A nanobody against a bacterial SCP orthologue domain

A leucine on the target's first helix lay at the centre of the binding site, with a strand to one side of that helix and the C-terminal tail to the other. The target was a bacterial SCP orthologue domain-containing protein, and the binder was a nanobody of 122 residues. All structures and outcomes here were computed, and none was checked by experiment.

Target sequence: MRDQEVLEEVKSTLALLTAKAPGRAIEVRVPPYAAVQCGDGPTHTRGTPANVIEMNAPTWLALAKGEINWADALINGDIIASGVRADLSEYLPLRIQS

Starting nanobody: QVQLVESGGGSVQAGGSLRLSCAASGSGFSFWFFGWYRQAPGKQRELVAAISINGMTLYADFVKGRFTISRDNAKNTVYLQMNSLKPEDTAVYYCKAEEDDDGRIIDDADYWGQGTQVTVSS

Co-folded model of the target and the binder:
């Protein structure tokens, strides 16, 4: 998959996540492409964010499209989640139309 | 500074149609996302529809099939075609845009319009 095409898809799907889940309670990272903040609740101010989710682009895109679910991806070790609110299951799948 | 200007709101009978527009003025930047949100009295603002720069769309469950979001990237304008309107669609509709802040982080560089009233009579 072309790197520019992946970048556009990751950024676009992360933007749609922020539309669905506004707020700054959770930092979602999809290295090396992008990161966003989302979710209602207390925002982090300085230093390490209190709630962090990290995954690669194939995992993020599959979750966003509903090809895999959150619980299975977490059990399989495809998601690194740190913090008591680091959970996107209520926002997924995004139900994106192309 | 970027300003979002909504238009197209008004009053219609149930079953009617409206087309909302939102133009981003004072900017030469691309926006990664445009969205329409609504807020009825006593309720929280909720997402109606969103569209990304590459044309991916997302609709709230309650409006899918009746509304269509589209954008004109050259004009930094987003549209919401609202068909088969119901009294429960009565709300103030807000346009939101997220600016492309160049880089790998999409965060709090967002803009809101002042809202346009939609009223649907039974």

Residues were numbered sequentially along each chain, not by an antibody scheme. At the start, the binder's CDR1, CDR2 and framework met the target helix from Glu9 to Lys20, with binder Leu58 against that central leucine, Leu16. CDR2 also paired with the backbone of target Gln97 in the tail, while CDR3 touched the helix and paired with the strand at Ala35.

1. With p.Ala50Ser in place, predicted binding fell sharply. Binder Ala50, in CDR2, had grazed target Leu16 and Ala19, and the serine version could not be placed reliably on the target. A hydroxyl beside these nonpolar side chains may have lost its water without finding a hydrogen bond partner. The starting design was kept.

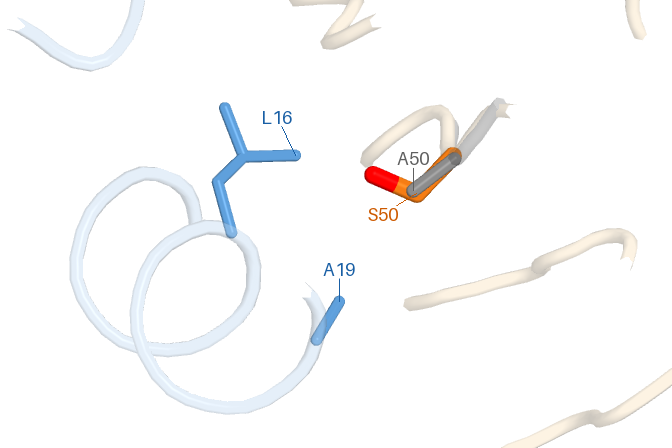
The p.Ala50Ser change beside target Leu16 and Ala19, with the old side chain gray, the new one orange and target residues blue. Here and below, any dashes link polar atoms that lie close in one sampled model; the text counts only contacts that most of the models share.

2. On this prediction, p.Thr57Ser with p.Asp107Asn made binding stronger. Binder Ser57 kept the threonine's hydrogen bonds to the backbone of target Gln97. In CDR3, Asp107 had lacked a steady partner, whereas Asn107 rested against target Thr18 and Val36 and formed hydrogen bonds with Arg24 and Gln37. A neutral amide is easier to bury than a carboxylate, which may have helped, although neither change was tested alone. Binder Arg104 also gained a salt bridge to target Glu27, while approaching the like charge of Arg29. Both changes were carried forward.

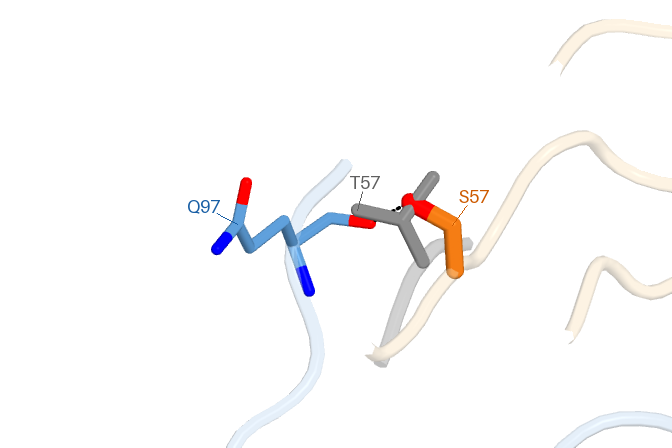
The p.Thr57Ser change beside target Gln97.

3. Once p.Phe33Pro and p.Ser52Phe were made, the modelled interaction was severely undermined. Binder Phe33 had covered target Ala15 and Ala19, and binder Ser52 had hydrogen bonded to target Ser12. No dependable complex emerged afterwards. Proline could have distorted CDR1, and phenylalanine could have crowded the helix, but the pair did not separate these explanations. Both were dropped.

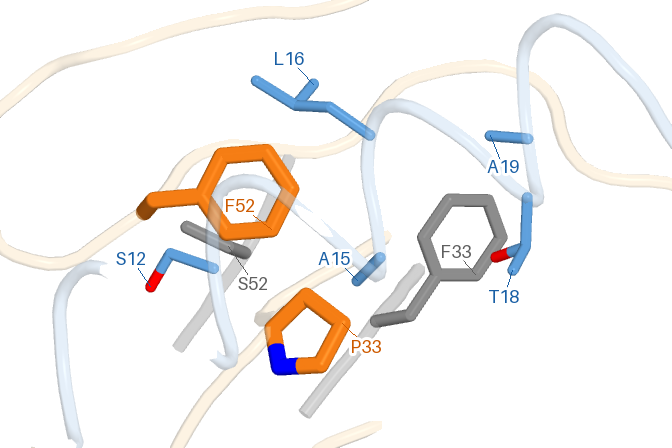
The p.Ser52Phe and p.Phe33Pro changes with target Ser12, Ala15, Leu16, Thr18 and Ala19.

4. The binder was changed by p.Trp32Ile, and predicted binding was enhanced. In CDR1, Trp32 had lain against target Glu8 and Lys11. Ile32 kept Lys11 and met Ala15 instead of Glu8, so a compact aliphatic side chain may have fitted this stretch of helix better than a broad ring. Binder Tyr37 recovered a hydrogen bond to the backbone of target Ala19, while binder Ser52 lost its bond to Ser12. This became the best design so far.

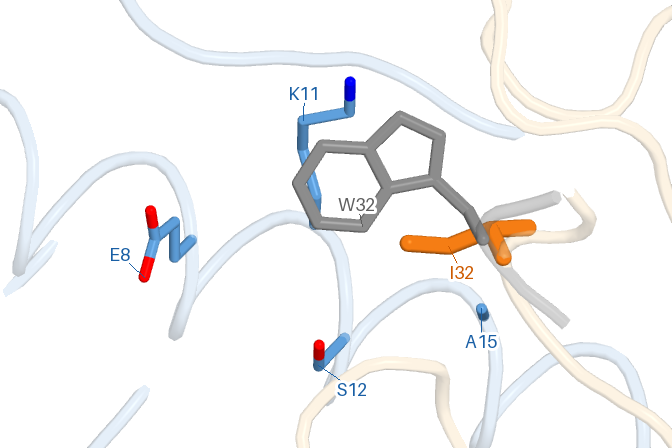
The p.Trp32Ile change with target Glu8, Lys11, Ser12 and Ala15.

5. Under p.Phe33Leu and p.Ser57His, computed affinity went up. Binder Leu33 retained the phenylalanine's contacts with target Ala15 and Ala19 and also reached Leu16. Binder His57 preserved the hydrogen bonds to target Gln97 and added packing against Gln97 and Ser98. Better coverage of the nonpolar helix face, of the tail or of both could explain the gain. Both changes were kept.

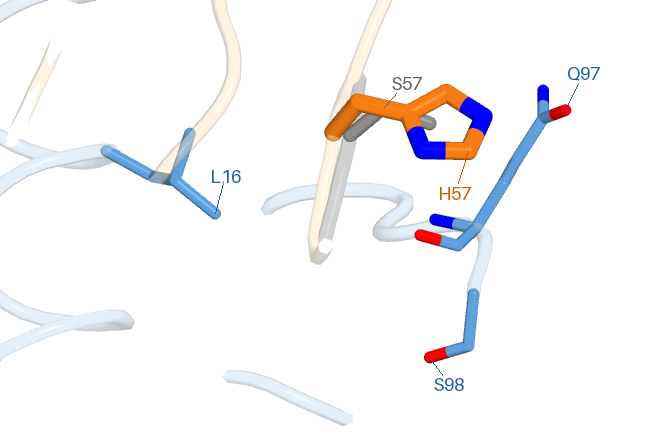
The p.Ser57His change with target Leu16, Gln97 and Ser98.

6. With p.Gly55Ser in place, predicted binding stayed about level. Binder Gly55 had only skimmed target Gln97 and Ser98, and serine likewise skimmed Gln97. This edge of CDR2 seemed to have room for a small side chain but little to offer it. Glycine was retained.

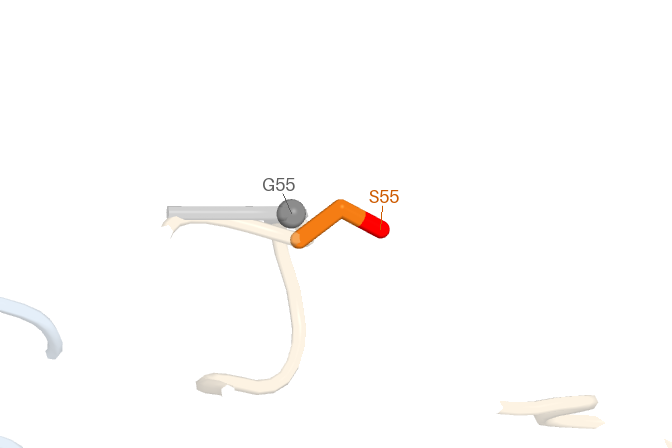
The p.Gly55Ser change, with no target residue near enough to be drawn.

7. As modelled, p.Ala50Trp with p.Asn107Met made binding much weaker. Binder Ala50 had sat near target Leu16 and Ala19, and binder Asn107 had engaged Thr18, Arg24, Val36 and Gln37. The new design had no reliable placement. Tryptophan was plausibly too large for the alanine's space, though methionine may have contributed. Neither was kept.

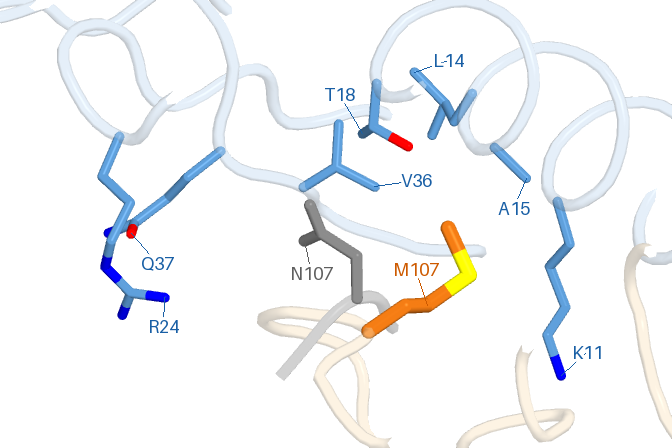
The p.Asn107Met change among target residues including Thr18, Arg24, Val36 and Gln37.

8. Once p.Ala50Glu was made, the predicted interaction was greatly undermined. Binder Glu50 pressed against target Leu16, which alanine had only grazed, but binder Leu58 lost Leu16 and binder Leu47 lost target Lys20. The charged side chain apparently intruded on a nonpolar patch and disrupted its neighbours' packing. Ala50 stayed.

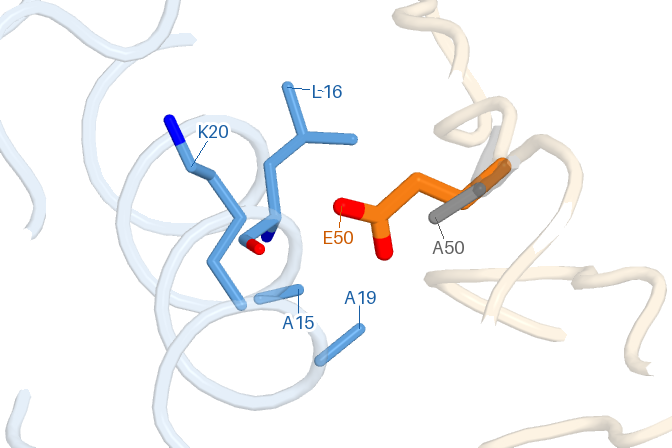
The p.Ala50Glu change with target Ala15, Leu16, Ala19 and Lys20.

9. The binder was changed by p.Ile51Phe and p.Asp108Asn, and predicted binding was impaired. Before and after, binder position 51 scarcely reached target Leu16, and position 108 scarcely reached Arg24, so their own contacts did not explain the loss. The effect may have been indirect: binder His57 lost target Ser98 and binder Ile105 lost Glu27, although binder Ser52 and Met56 gained contact with Leu16. The pair was discarded.

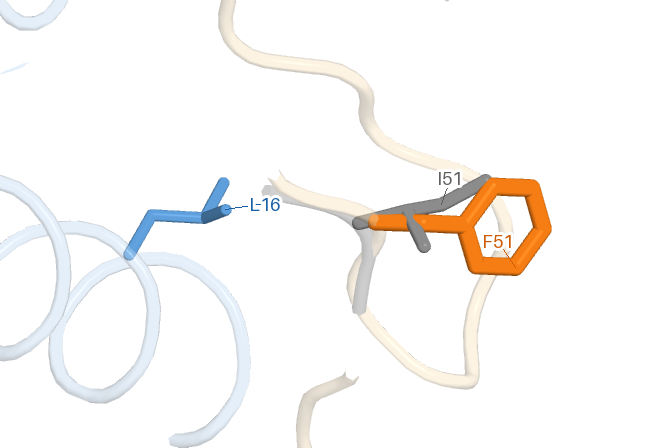
The p.Ile51Phe change beside target Leu16.

10. Under p.Leu33Pro, expected affinity went down steeply. Binder Leu33 had covered target Ala15, Leu16 and Ala19, and with proline no trustworthy complex was found. Here, unlike in design 3, proline acted alone. It probably sacrificed packing while also constraining the backbone and removing its amide hydrogen. Leucine was retained.

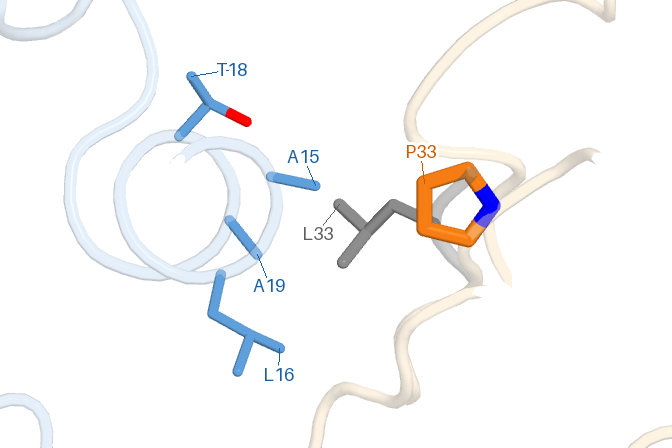
The p.Leu33Pro change with target Ala15, Leu16, Thr18 and Ala19.

11. With p.Leu33Val and p.Asn107Tyr in place, computed binding stayed roughly level. The shorter binder Val33 reached only target Ala15, binder Tyr107 kept none of the asparagine's steady contacts, and binder Arg104 left both target Glu27 and Arg29. The contacts did not explain why so much loss cost so little, which cautioned against treating Asn107 as essential. The best design so far was unchanged.

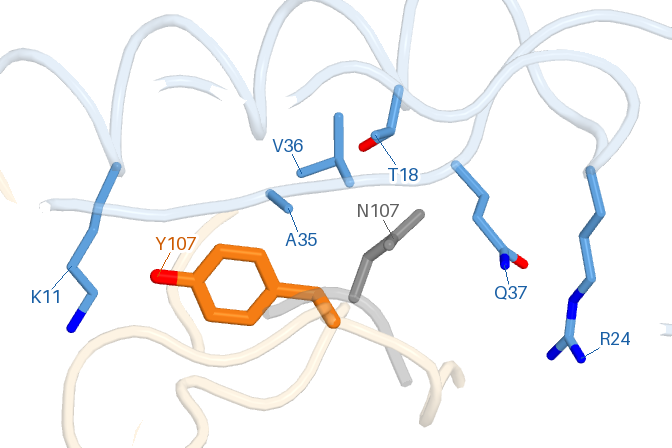
The p.Asn107Tyr change among target residues including Thr18, Arg24, Val36 and Gln37.

12. On this prediction, p.Tyr59Asn made binding little different. Binder Tyr59 had leaned on target Gln97, which asparagine hardly reached. Elsewhere binder Tyr37 gained packing against target Ala19, and CDR3 lost some contact with Thr18 and Ala35. The ring's contact with the tail seemed dispensable, but the change was not adopted.

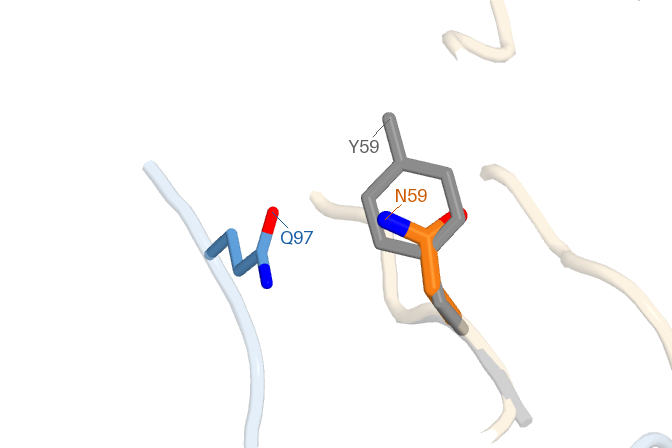
The p.Tyr59Asn change beside target Gln97.

13. Once p.Arg104Gly and p.Ile105Val were made, the modelled interaction remained much as in the best design so far. Binder Gly104 lost the salt bridge to target Glu27 but also escaped the nearby positive charge of Arg29, and these effects may have cancelled. Its backbone hydrogen bond to target Ala35 needed no side chain and survived. Binder Val105 kept target Val36 and Gln37 while giving up Glu27 and Ala35. Neither change was carried forward.

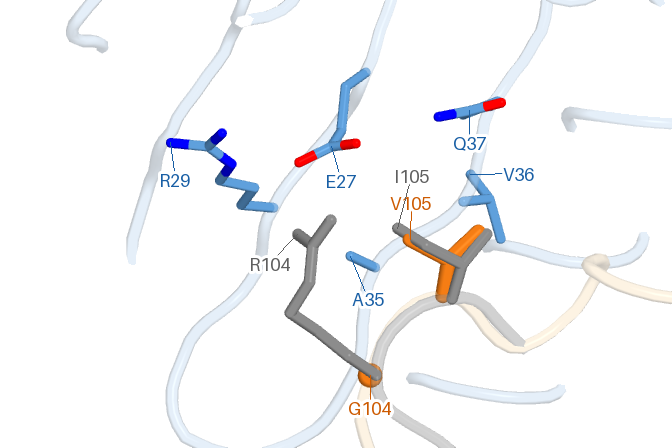
The p.Arg104Gly and p.Ile105Val changes with target Glu27, Arg29, Ala35, Val36 and Gln37.

14. The binder was changed by p.Asn54Gln and p.His57Asn, with no clear net effect on predicted binding. Binder Gln54, a longer amide, kept the hydrogen bond to target Ser12 and reached Glu8. Binder Asn57 retained only the backbone pairing with target Gln97. A gain on the helix may have offset a loss at the tail, or both may have been minor. Neither was adopted.

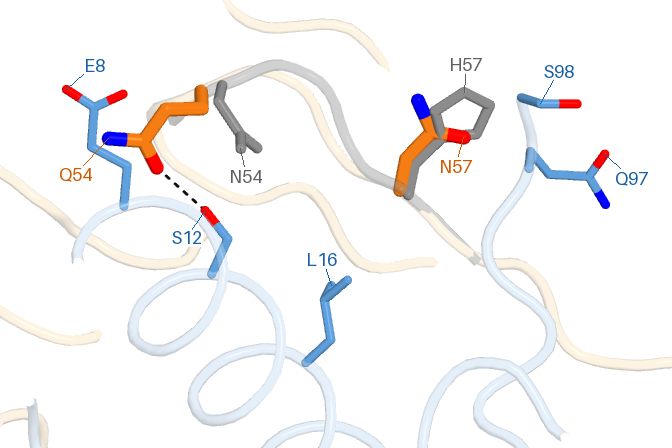
The p.Asn54Gln and p.His57Asn changes with target Glu8, Ser12, Leu16, Gln97 and Ser98.

15. Under p.Glu98Ala, computed affinity held about steady. Binder Glu98 had hydrogen bonded to target Thr18, while alanine made no lasting contact. Such a bond may have been worth little because water could satisfy both partners nearly as well. Glu98 remained.

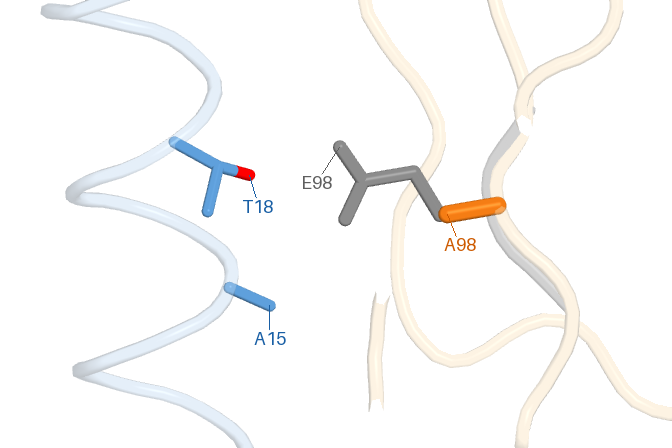
The p.Glu98Ala change with target Ala15 and Thr18.

16. With p.Asp108Ser in place, predicted binding stayed essentially level. Both aspartate and serine at this binder position were only marginally in touch with target Arg24. Despite the opposite charges, there had apparently been no firm salt bridge to lose. The change was not kept.

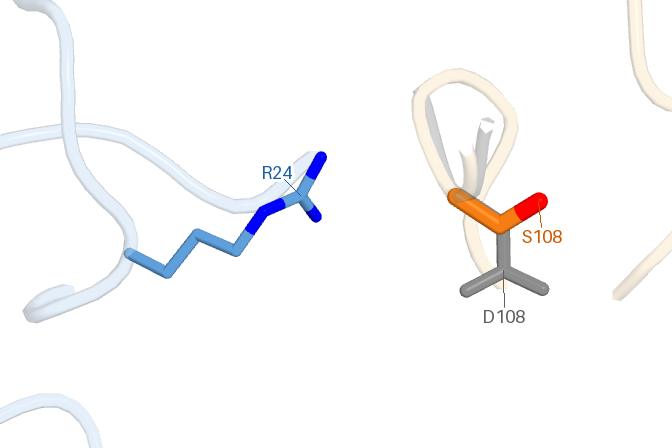
The p.Asp108Ser change beside target Arg24.

17. As computed, p.Lys96Asn with p.Asp100Leu left binding about the same. Binder position 96 lost its faint contact with target Thr18, and binder Leu100 merely brushed target Lys11 where aspartate had formed a salt bridge. That bridge seemed unnecessary, at least when the binder lost a positive and a negative charge together. The best design so far stood.

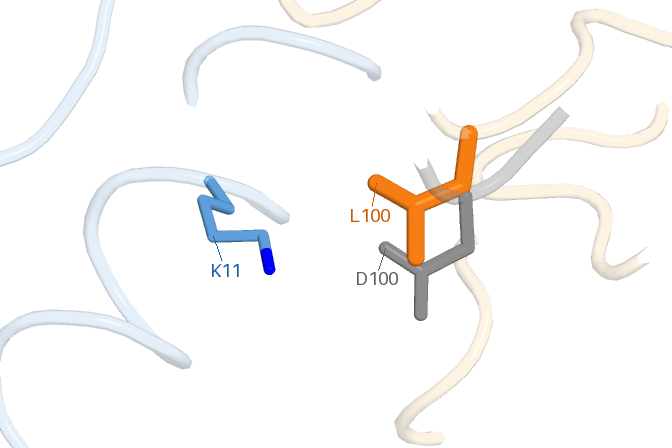
The p.Asp100Leu change beside target Lys11.

18. Once p.Ser52Arg and p.Ile106Tyr were made, the predicted interaction was badly undermined. Binder Ser52 had touched target Ser12, whereas arginine hydrogen bonded to it and spread over Ala15 and Leu16. Meanwhile binder Ile32 lost target Lys11 and Ala15, and binder Leu33 lost Leu16. Binder Ile106 had nestled against target Lys11 and Val36 and paired with the Ala35 backbone, but tyrosine only grazed Arg24 and Gln37. Either larger side chain could have pushed the binder out of position. Both were rejected.

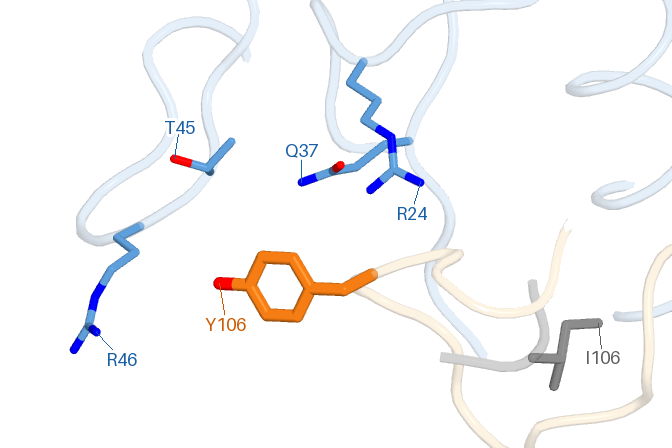
The p.Ile106Tyr change, with the old binder laid onto the new pose, near target Arg24, Gln37, Thr45 and Arg46.

The best design overall was design 5, which carried p.Trp32Ile, p.Phe33Leu, p.Thr57His (by way of serine) and p.Asp107Asn. Its interface was modelled with confidence, and it was predicted to bind far better than the starting nanobody.

Final sequence: QVQLVESGGGSVQAGGSLRLSCAASGSGFSFILFGWYRQAPGKQRELVAAISINGMHLYADFVKGRFTISRDNAKNTVYLQMNSLKPEDTAVYYCKAEEDDDGRIINDADYWGQGTQVTVSS

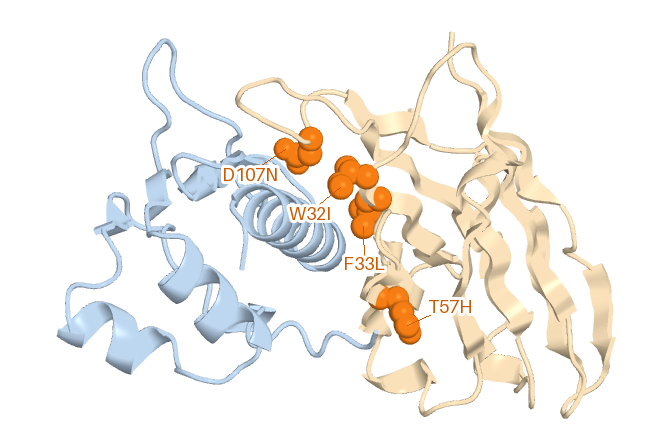
The whole final complex, with the target pale blue, the binder pale orange and side chains that differ from the start as orange spheres.

Taken together, the predictions favored medium-sized aliphatic side chains at binder positions 32 and 33, covering the target helix at Lys11, Ala15, Leu16 and Ala19, with binder Leu47 and Leu58 alongside. Position 50 did best small and nonpolar, as alanine. On the flanks they favored designs that kept backbone pairing, from binder position 57 to target Gln97 and from CDR3 around Ile106 to target Ala35. Histidine at 57 and asparagine at 107 belonged to the best design, though each arrived with another change and neither appeared indispensable. The side chains of binder Tyr59, Glu98, Asp100, Arg104 and Asp108 seemed to matter little. The predictions argued against proline at 33 and polar or charged residues at 50. Less certainly, because those changes came in pairs, they also argued against added bulk at 50, 51, 52 and 106.